The target is an HTH rpiR-type domain-containing protein from Thomasclavelia.

Target sequence: MSFLVGKYKDKVFKKSDSYLFIKYCEVEDNGVMKIKLHQLINHAQTETVHYLLAKYLLANINDINHLSINKVVEDTLISKTSVLKFCNYFGYDSWKQFCNNLQAEYLMEQQRLASLKMNAKLMFIKDSLKDYLKLKDEFFYEVEKTITYSKIKKFARELYKADKVFIIGEICEISLFYELQDILSYNQKKVILPRYLNKKDFDSQINNIDQETLIIVCDGLHCYQDFIYYSSINSGYDHSSLFRNNKKIFIGQKSNIQSDDLITFELPFSFNEYFIRLAITDFIYKTITYYLYRYCDDNK

Starting minibinder: SSFSKEDIELAVELQRLARRFSIESQEKGKGIVPNNYYDEDDRLIMDINRGDSTERLEFKDFKEAIRKVRELAAE

Predicted complex (target, then binder):
């Protein structure tokens, strides 16, 4: 049985008259607006305009195509000017453009949710944990055959050589590197975990990335999130061109990166994105453990 | 019922084909998004979202749902 692995990139990234897809890619980044709104809720001070609008929009996200700016003003008591400034902060020129993007995004998020529900049904069809555990054990058996001790040592060595590391991936994948960021800081190393709020903010984060920075591309969801991954890589930032001369590490499924200085840590396939995320986390934590053993021991 | 290894592979194929079609449909300005799931009665459903409307179809198996996605792509 073969898994469908094709040249999705050629079809996904062809220029077209697709207004919604082109505008989504051109608006700056692959960040799902719903995730950005959650980031504001989690990190903004309460009672700020950003917090209150994020809270309101998340509560009404399912009806965004019926939400007028006047209704937002009425319900939040935030001025129309401030609502428009909020849209501009995320790279939208108008309330209409903002809502059109959210509607297109909502449709794709509904599809993702439907896929997650189908995968959950496959895991629990017998209303027990047995199939879940069997599938997890089978997947991690394959992981152990591919992510060997030699590969853990190789990854740790590359981390030790680098003074700066920059992580490229979806926000959920970037979040897997927080512990690595902390551990490497004990050796005065910078691990940069970018945020994708708007183009100006992203550009300021990459402004000082130099040729000596190790680039880690993390893409464990390639098999059914190809659009989001490729949109992140190509939606105004050709990361291969931007970091052409940097050493790169890829963690995930089959890489499409064209580079002379690339190290690849490929994972086996799973239809369950959470198993893939667990495997990436396991690889990172095994690597951290080896790094602490080898490179942070006071006797070495 | 239970799912075989073949059923899992077909479900994955369906999800990838539906996702790819949806991306291409939005690229072309059509905005058609098929969502596949099991309902409360364990029926295999496809909701075809067109922005302002949703068409709901039922399929007996993943193979028929895959055929429908390919028919949508051929339009």
């Amino acid at each position: 049985m073969s898994f469908l692995v094709g040249k999705y990139k050629d079809k996904v990234f062809k220029k077209s008259d697709s207004y919604l897809f082109i505008k989504y890619c051109e608006v700056e980044d692959n960040g799902v607006m719903k995730i950005k709104l959650h980031q504001l809720i989690n990190h903004a001070q309460t009672e700020t305009v950003h917090y209150l609008l994020a809270k309101y929009l998340l509560a009404n996200i399912n009806d965004i195509n019926h939400l007028s700016i006047n209704k937002v003003v009425e319900d939040t008591l935030i001025s129309k000017t401030s609502v428009l400034k909020f849209c501009n902060y995320f790279g939208y020129d108008s309330w209409k453009q903002f809502c059109n993007n959210l509607q297109a995004e909502y449709l794709m998020e509904q599809q993702r949710l439907a896929s997650l529900k189908m995968n959950a049904k496959l895991m629990f069809i017998k209303d027990s944990l047995k199939d879940y555990l069997k599938l997890k054990d089978e997947f991690f058996y394959e992981v152990e055959k591919t992510i060997t001790y030699s590969k853990i040592k190789k990854f740790a060595r590359e981390l030790y050589k680098a003074d700066k590391v920059f992580i490229i991936g979806e926000i959920c994948e970037i979040s897997l590197f927080y512990e690595l960021q902390d551990i490497l800081s004990y050796n005065q190393k910078k691990v940069i975990l970018p945020r994708y709020l708007n183009k100006k903010d992203f550009d300021s984060q990459i402004n000082n990335i130099d040729q000596e920075t190790l680039i880690i591309v993390c893409d464990g969801l390639h098999c059914y999130q190809d659009f989001i991954y490729y949109s992140s890589i190509n939606s105004g930032y050709d990361h291969s061109s931007l970091f052409r001369n940097n050493k790169k590490i890829f963690i995930g499924q089959k890489s499409n990166i064209q580079s002379d200085d690339l190290i690849t840590f490929e994972l086996p396939f799973s239809f369950n994105e959470y198993f893939i995320r667990l495997a990436i986390t396991d690889f990172i934590y095994k690597t951290i453990t080896y790094y602490l053993y080898r490179y942070c021991d006071d006797n070495k | 019922s239970s799912f075989s290894k073949e059923d899992i592979e077909l479900a994955v194929e369906l999800q990838r084909l539906a996702r790819r079609f949806s991306i291409e449909s939005q690229e072309k300005g059509k905005g058609i998004v098929p969502n596949n799931y099991y309902d409360e009665d364990d029926r295999l459903i496809m909701d075809i979202n067109r922005g302002d409307s949703t068409e709901r179809l039922e399929f007996k198996d993943f193979k028929e749902a895959i055929r429908k996605v390919r028919e949508l792509a051929a339009e």

All structures are computed, and each effect reflects how a model rates the predicted interface, not a measurement.

## Mutant 1

The starting design receives p.Arg19Leu, p.Glu27Leu and p.Lys28Thr, all in helix 1. Binder Arg19 lies against target Met108 and hydrogen-bonds to its backbone and to target Gln111, while the other two have no steady partner.

The trio is predicted to diminish binding greatly, and no reliable pose emerges. Leucine cannot supply arginine's side-chain hydrogen bonds, a plausible cause that is not tested alone.

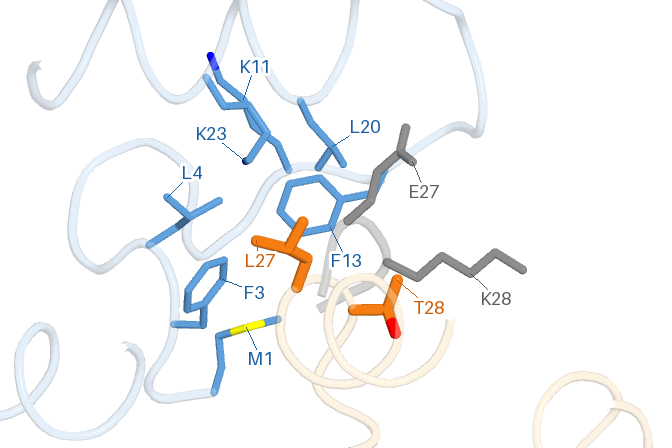
p.Glu27Leu and p.Lys28Thr near target Leu20 and Lys23, with old side chains gray, new ones orange and target residues blue. Dashes in these pictures mark polar contacts in a single prediction; the description keeps to bonds found in a majority of the models.

## Mutant 2

In strand 1, p.Asn36Trp replaces a residue that only grazes target Ala114, Ser115 and Met118.

Predicted binding diminishes sharply. The binder's placement becomes uncertain, perhaps because the indole ring lacks room.

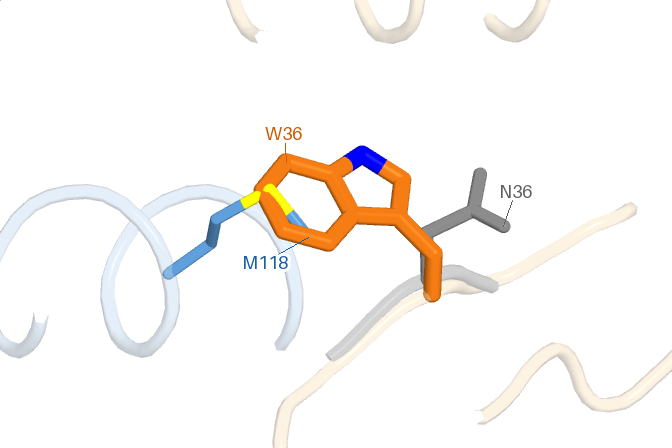
p.Asn36Trp, superimposed on the earlier pose, beside target Met118.

## Mutant 3

Here p.Arg19Lys and p.Arg20Lys in helix 1 join p.Gly29Gln in the following loop. Of the old residues, only Arg19 steadily engages the target, at Met108 and Gln111.

This set is predicted to diminish binding, and its contacts cannot be assigned reliably. Lysine keeps the charge, so arginine's hydrogen-bonding geometry may matter, though losing a flexible glycine could also contribute.

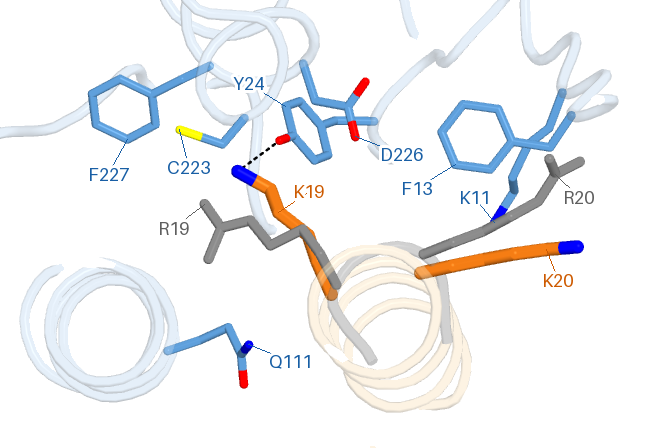
p.Arg19Lys and p.Arg20Lys with target Tyr24, Gln111 and Phe227.

## Mutant 4

The replacements are p.Asn35Tyr and p.Asn36Ile in strand 1 and p.Gly51Leu in a loop. Binder Asn35 hydrogen-bonds to the backbone of target Gln111 and rests against Gln111 and Ala114. Binder Asn36 skims the same helix, and Gly51 brushes target Leu107.

Binding is predicted to diminish, so the starting design remains the current lead. With no dependable pose, crowding by the bulkier side chains is only a guess.

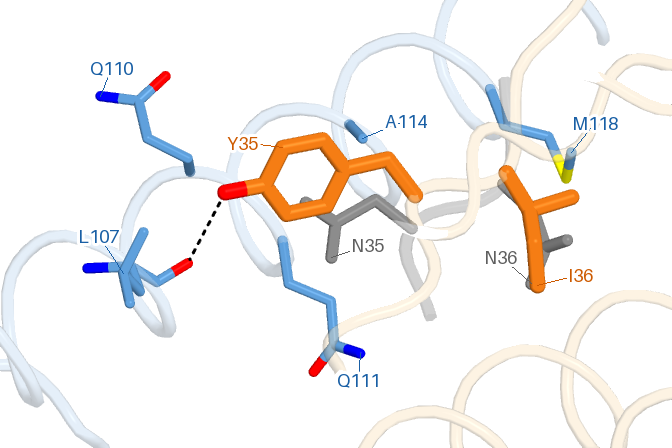
p.Asn35Tyr and p.Asn36Ile with target Gln111, Ala114 and Met118.

## Mutant 5

With p.Tyr38Phe, a strand 1 ring that leans on target Lys121 loses its hydroxyl.

The change is predicted to boost binding, and this mutant becomes the current lead. The binder shifts, and its Phe38 meets target Met118 as well as Lys121. A less polar ring probably suits methionine and the hydrocarbon stem of lysine.

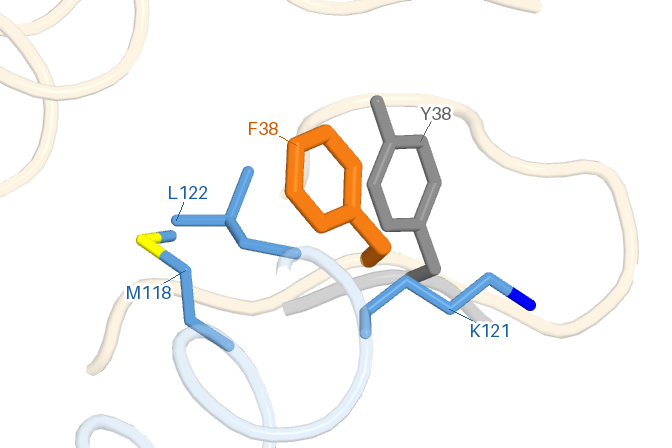
p.Tyr38Phe with target Met118, Lys121 and Leu122.

## Mutant 6

In helix 1, p.Glu13Ile replaces a residue without a steady target contact.

Predicted binding is essentially unchanged, and the replacement is not kept. Although the pose moves, isoleucine finds no lasting partner either, which may explain the neutral result.

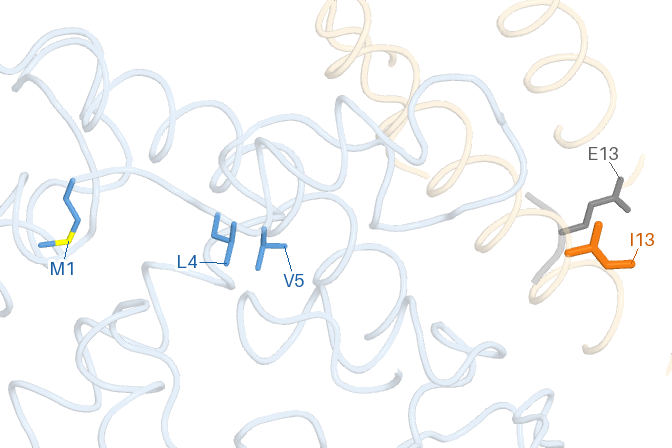
p.Glu13Ile with target Met1, Leu4 and Val5.

## Mutant 7

This mutant pairs p.Glu27Val in helix 1 with p.Gly31Leu in the adjoining loop. In the current lead, the old residues lightly touch target Tyr24 and Leu107, respectively.

The pair is predicted to boost binding, and both are carried forward. In a shifted pose, binder Leu31 settles against target Ala104 and Leu107, while binder Val27 has no steady contact. The added hydrophobic packing is a likely reason, but neither replacement is isolated.

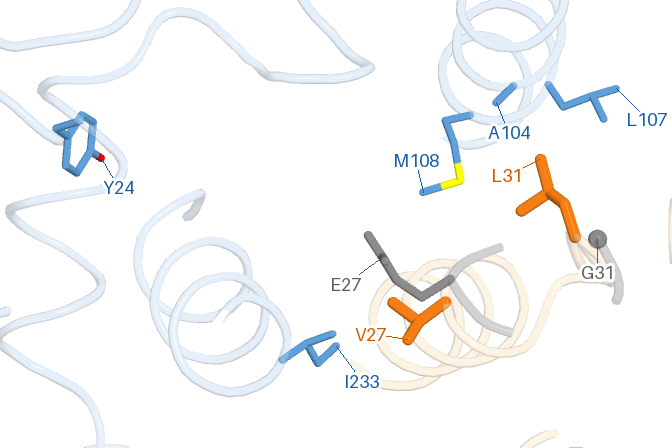
p.Glu27Val and p.Gly31Leu with target Tyr24, Ala104 and Leu107.

## Mutant 8

Next come p.Pro34Ile in strand 1 and p.Arg70Trp in helix 2. The backbone of binder Pro34 hydrogen-bonds to target Gln111, and binder Arg70 sits near the like charge of target Lys7.

Predicted binding is greatly diminished. The binder repositions but keeps the backbone bond, and its Trp70 lies against target Tyr8 and Lys9. Binder Arg19 gains a salt bridge to target Glu28, and binder Glu24 meets target Leu20. These contacts do not explain the loss; proline's rigidity may matter.

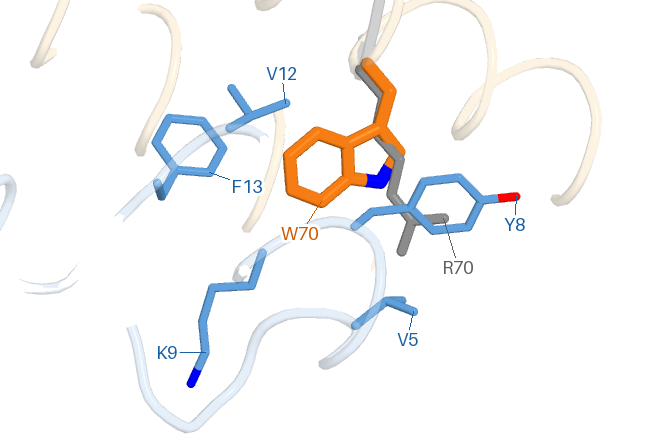
p.Arg70Trp near target Tyr8 and Lys9, with the old binder superimposed on the new pose.

## Mutant 9

Helix 1 receives p.Gln15Asn and p.Ala18Gln. Binder Gln15 contacts target Ser115 and Met118 and hydrogen-bonds to Asn119, while the backbone of binder Ala18 bonds to target Gln111.

Together they are predicted to diminish binding strongly. Both new residues hydrogen-bond to target Ser115, and binder Gln18 keeps the backbone bond while pressing on Gln111, but the shorter Asn15 misses target Met118 and Asn119. Lost reach or added bulk could be responsible.

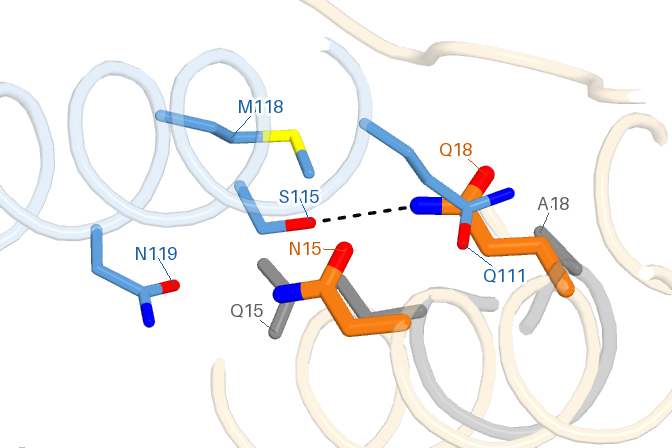
p.Gln15Asn and p.Ala18Gln with target Gln111, Ser115, Met118 and Asn119.

## Mutant 10

Here p.Phe3His in the N-terminal loop accompanies p.Gln26Ile in helix 1. Binder Phe3 rests on target Leu122 and Ile125, and binder Gln26 grazes target Ala104.

Binding is predicted to stay about level, so neither is retained. Histidine keeps both partners, and isoleucine contacts target Ala104 and Met108. The effects may be small or may cancel.

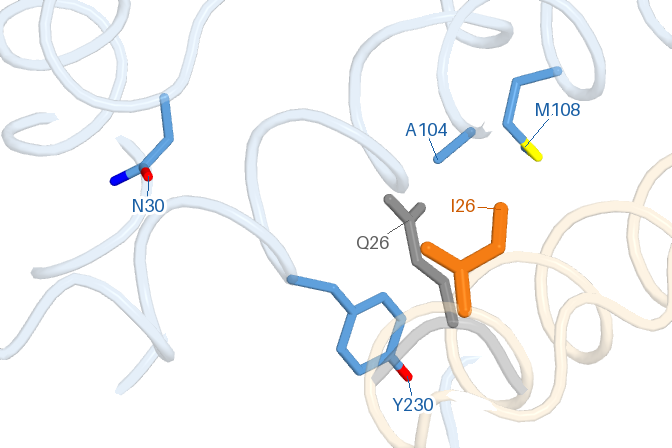
p.Gln26Ile with target Ala104 and Met108.

## Mutant 11

This mutant combines p.Arg16Tyr and p.Gln26Leu in helix 1 with p.Asn35Ser in strand 1. Binder Arg16 touches and hydrogen-bonds to target His222, Gln26 brushes target Ala104, and Asn35 lies against target Gln111, bonding to its backbone.

A predicted boost in binding makes this the current lead. Binder Tyr16 now meets target Val12, Leu26 meets target Tyr24 and Val27, and Ser35 makes only glancing contacts. Elsewhere, binder Glu9 and Tyr37 gain target Leu4 and Ala114, respectively, and Arg19 regains its bond to target Gln111, while binder Val12 loses target Phe271. Broader nonpolar contact may outweigh the lost hydrogen bonds, but the credit belongs to the set.

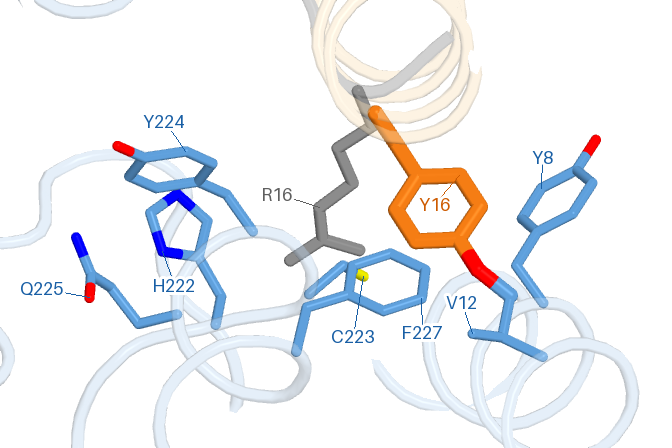
p.Arg16Tyr with target Tyr8, Val12 and His222.

## Mutant 12

The replacement p.Val27Ala trims a helix 1 residue that now rests against target Lys23.

This alone is predicted to diminish binding greatly. Alanine still touches that lysine, but binder Phe3 loses target Ile125, and binder Arg19 loses its bond to target Gln111. Binder Val12 trades target Phe269 for Phe271, while binder Leu26 and Val33 add contacts. Valine's bulk may help seat the whole helix.

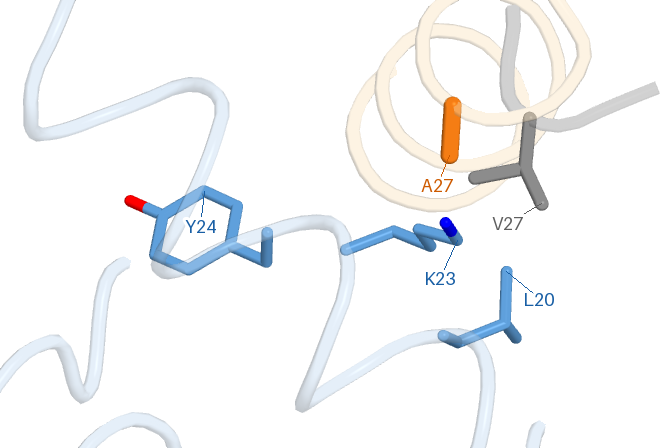
p.Val27Ala with target Leu20, Lys23 and Tyr24.

## Mutant 13

Now p.Val27Ser in helix 1 comes with p.Tyr37Phe in strand 1. The old residues contact target Lys23 and Ala114, respectively.

Predicted binding diminishes steeply. In an altered pose, binder Ser27 meets target Tyr24, and Phe37 adds target Met118. Despite other gains, binder Phe3 leaves target Ile125, and binder Ala18 and Arg19 lose hydrogen bonds to target Gln111 and Met108. This fits a need for valine's bulk, although the second replacement may contribute.

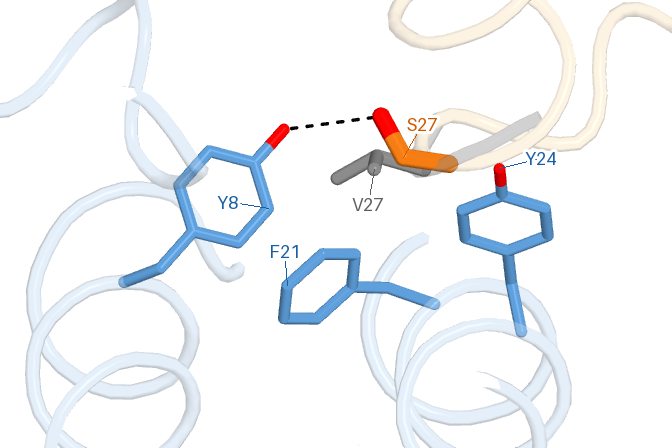
p.Val27Ser near target Phe21 and Tyr24, with the old binder superimposed on the new pose.

## Mutant 14

In strand 1, p.Asn36Tyr replaces the asparagine that skims target Ala114, Ser115 and Met118.

It is predicted to diminish binding severely, and the current lead stands. The ring lies on target Met118, but binder Gln15 loses that partner and binder Tyr37 loses target Ala114. As may happen with tryptophan, a large ring seems to displace its neighbours.

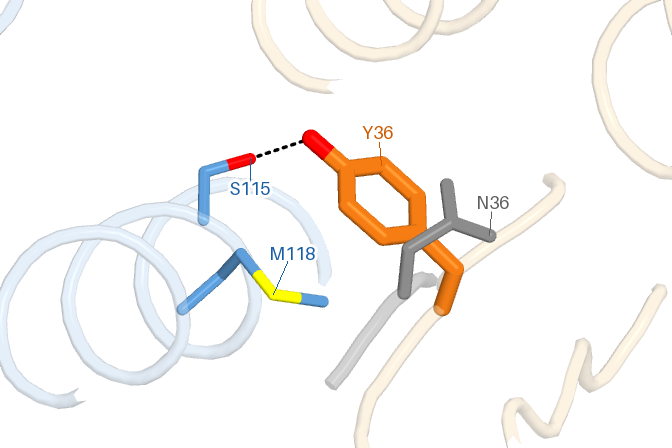
p.Asn36Tyr with target Ser115 and Met118.

## What the target favors

Mutant 11 is the best overall, with far better predicted binding than the start. It carries p.Arg16Tyr, p.Gln26Leu, p.Glu27Val, p.Gly31Leu, p.Asn35Ser and p.Tyr38Phe.

Final sequence: SSFSKEDIELAVELQYLARRFSIESLVKGKLIVPSNYFDEDDRLIMDINRGDSTERLEFKDFKEAIRKVRELAAE

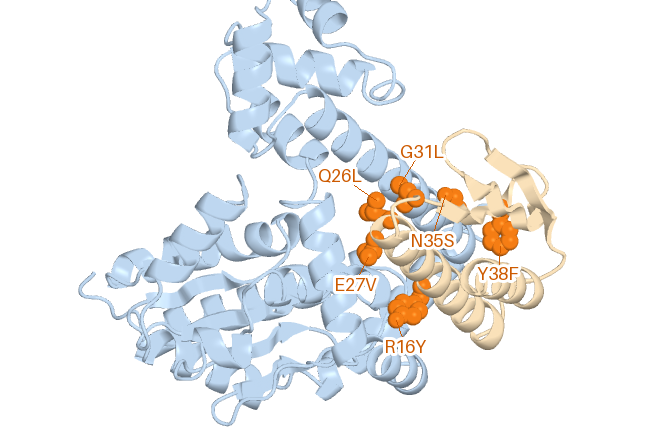
The final complex, with the target pale blue, the binder pale orange and side chains differing from the start as orange spheres.

The predictions favor hydrogen bonds surrounded by nonpolar packing. Binder Arg19, Ser22 and the backbones of Ala18 and Pro34 bond to target Gln111, while binder Gln15 reaches target Asn119. Around them, the favored binder has aromatic rings at 3, 16 and 38, leucines at 26 and 31, and valine at 27. Single replacements support Phe38 and Val27; the rest are inferred from contacts or combined changes.

The predictions disfavor bulky residues at binder position 36 and residues smaller than valine at 27. More tentatively, they argue against replacing binder Arg19 or Pro34, or shortening Gln15 while enlarging Ala18.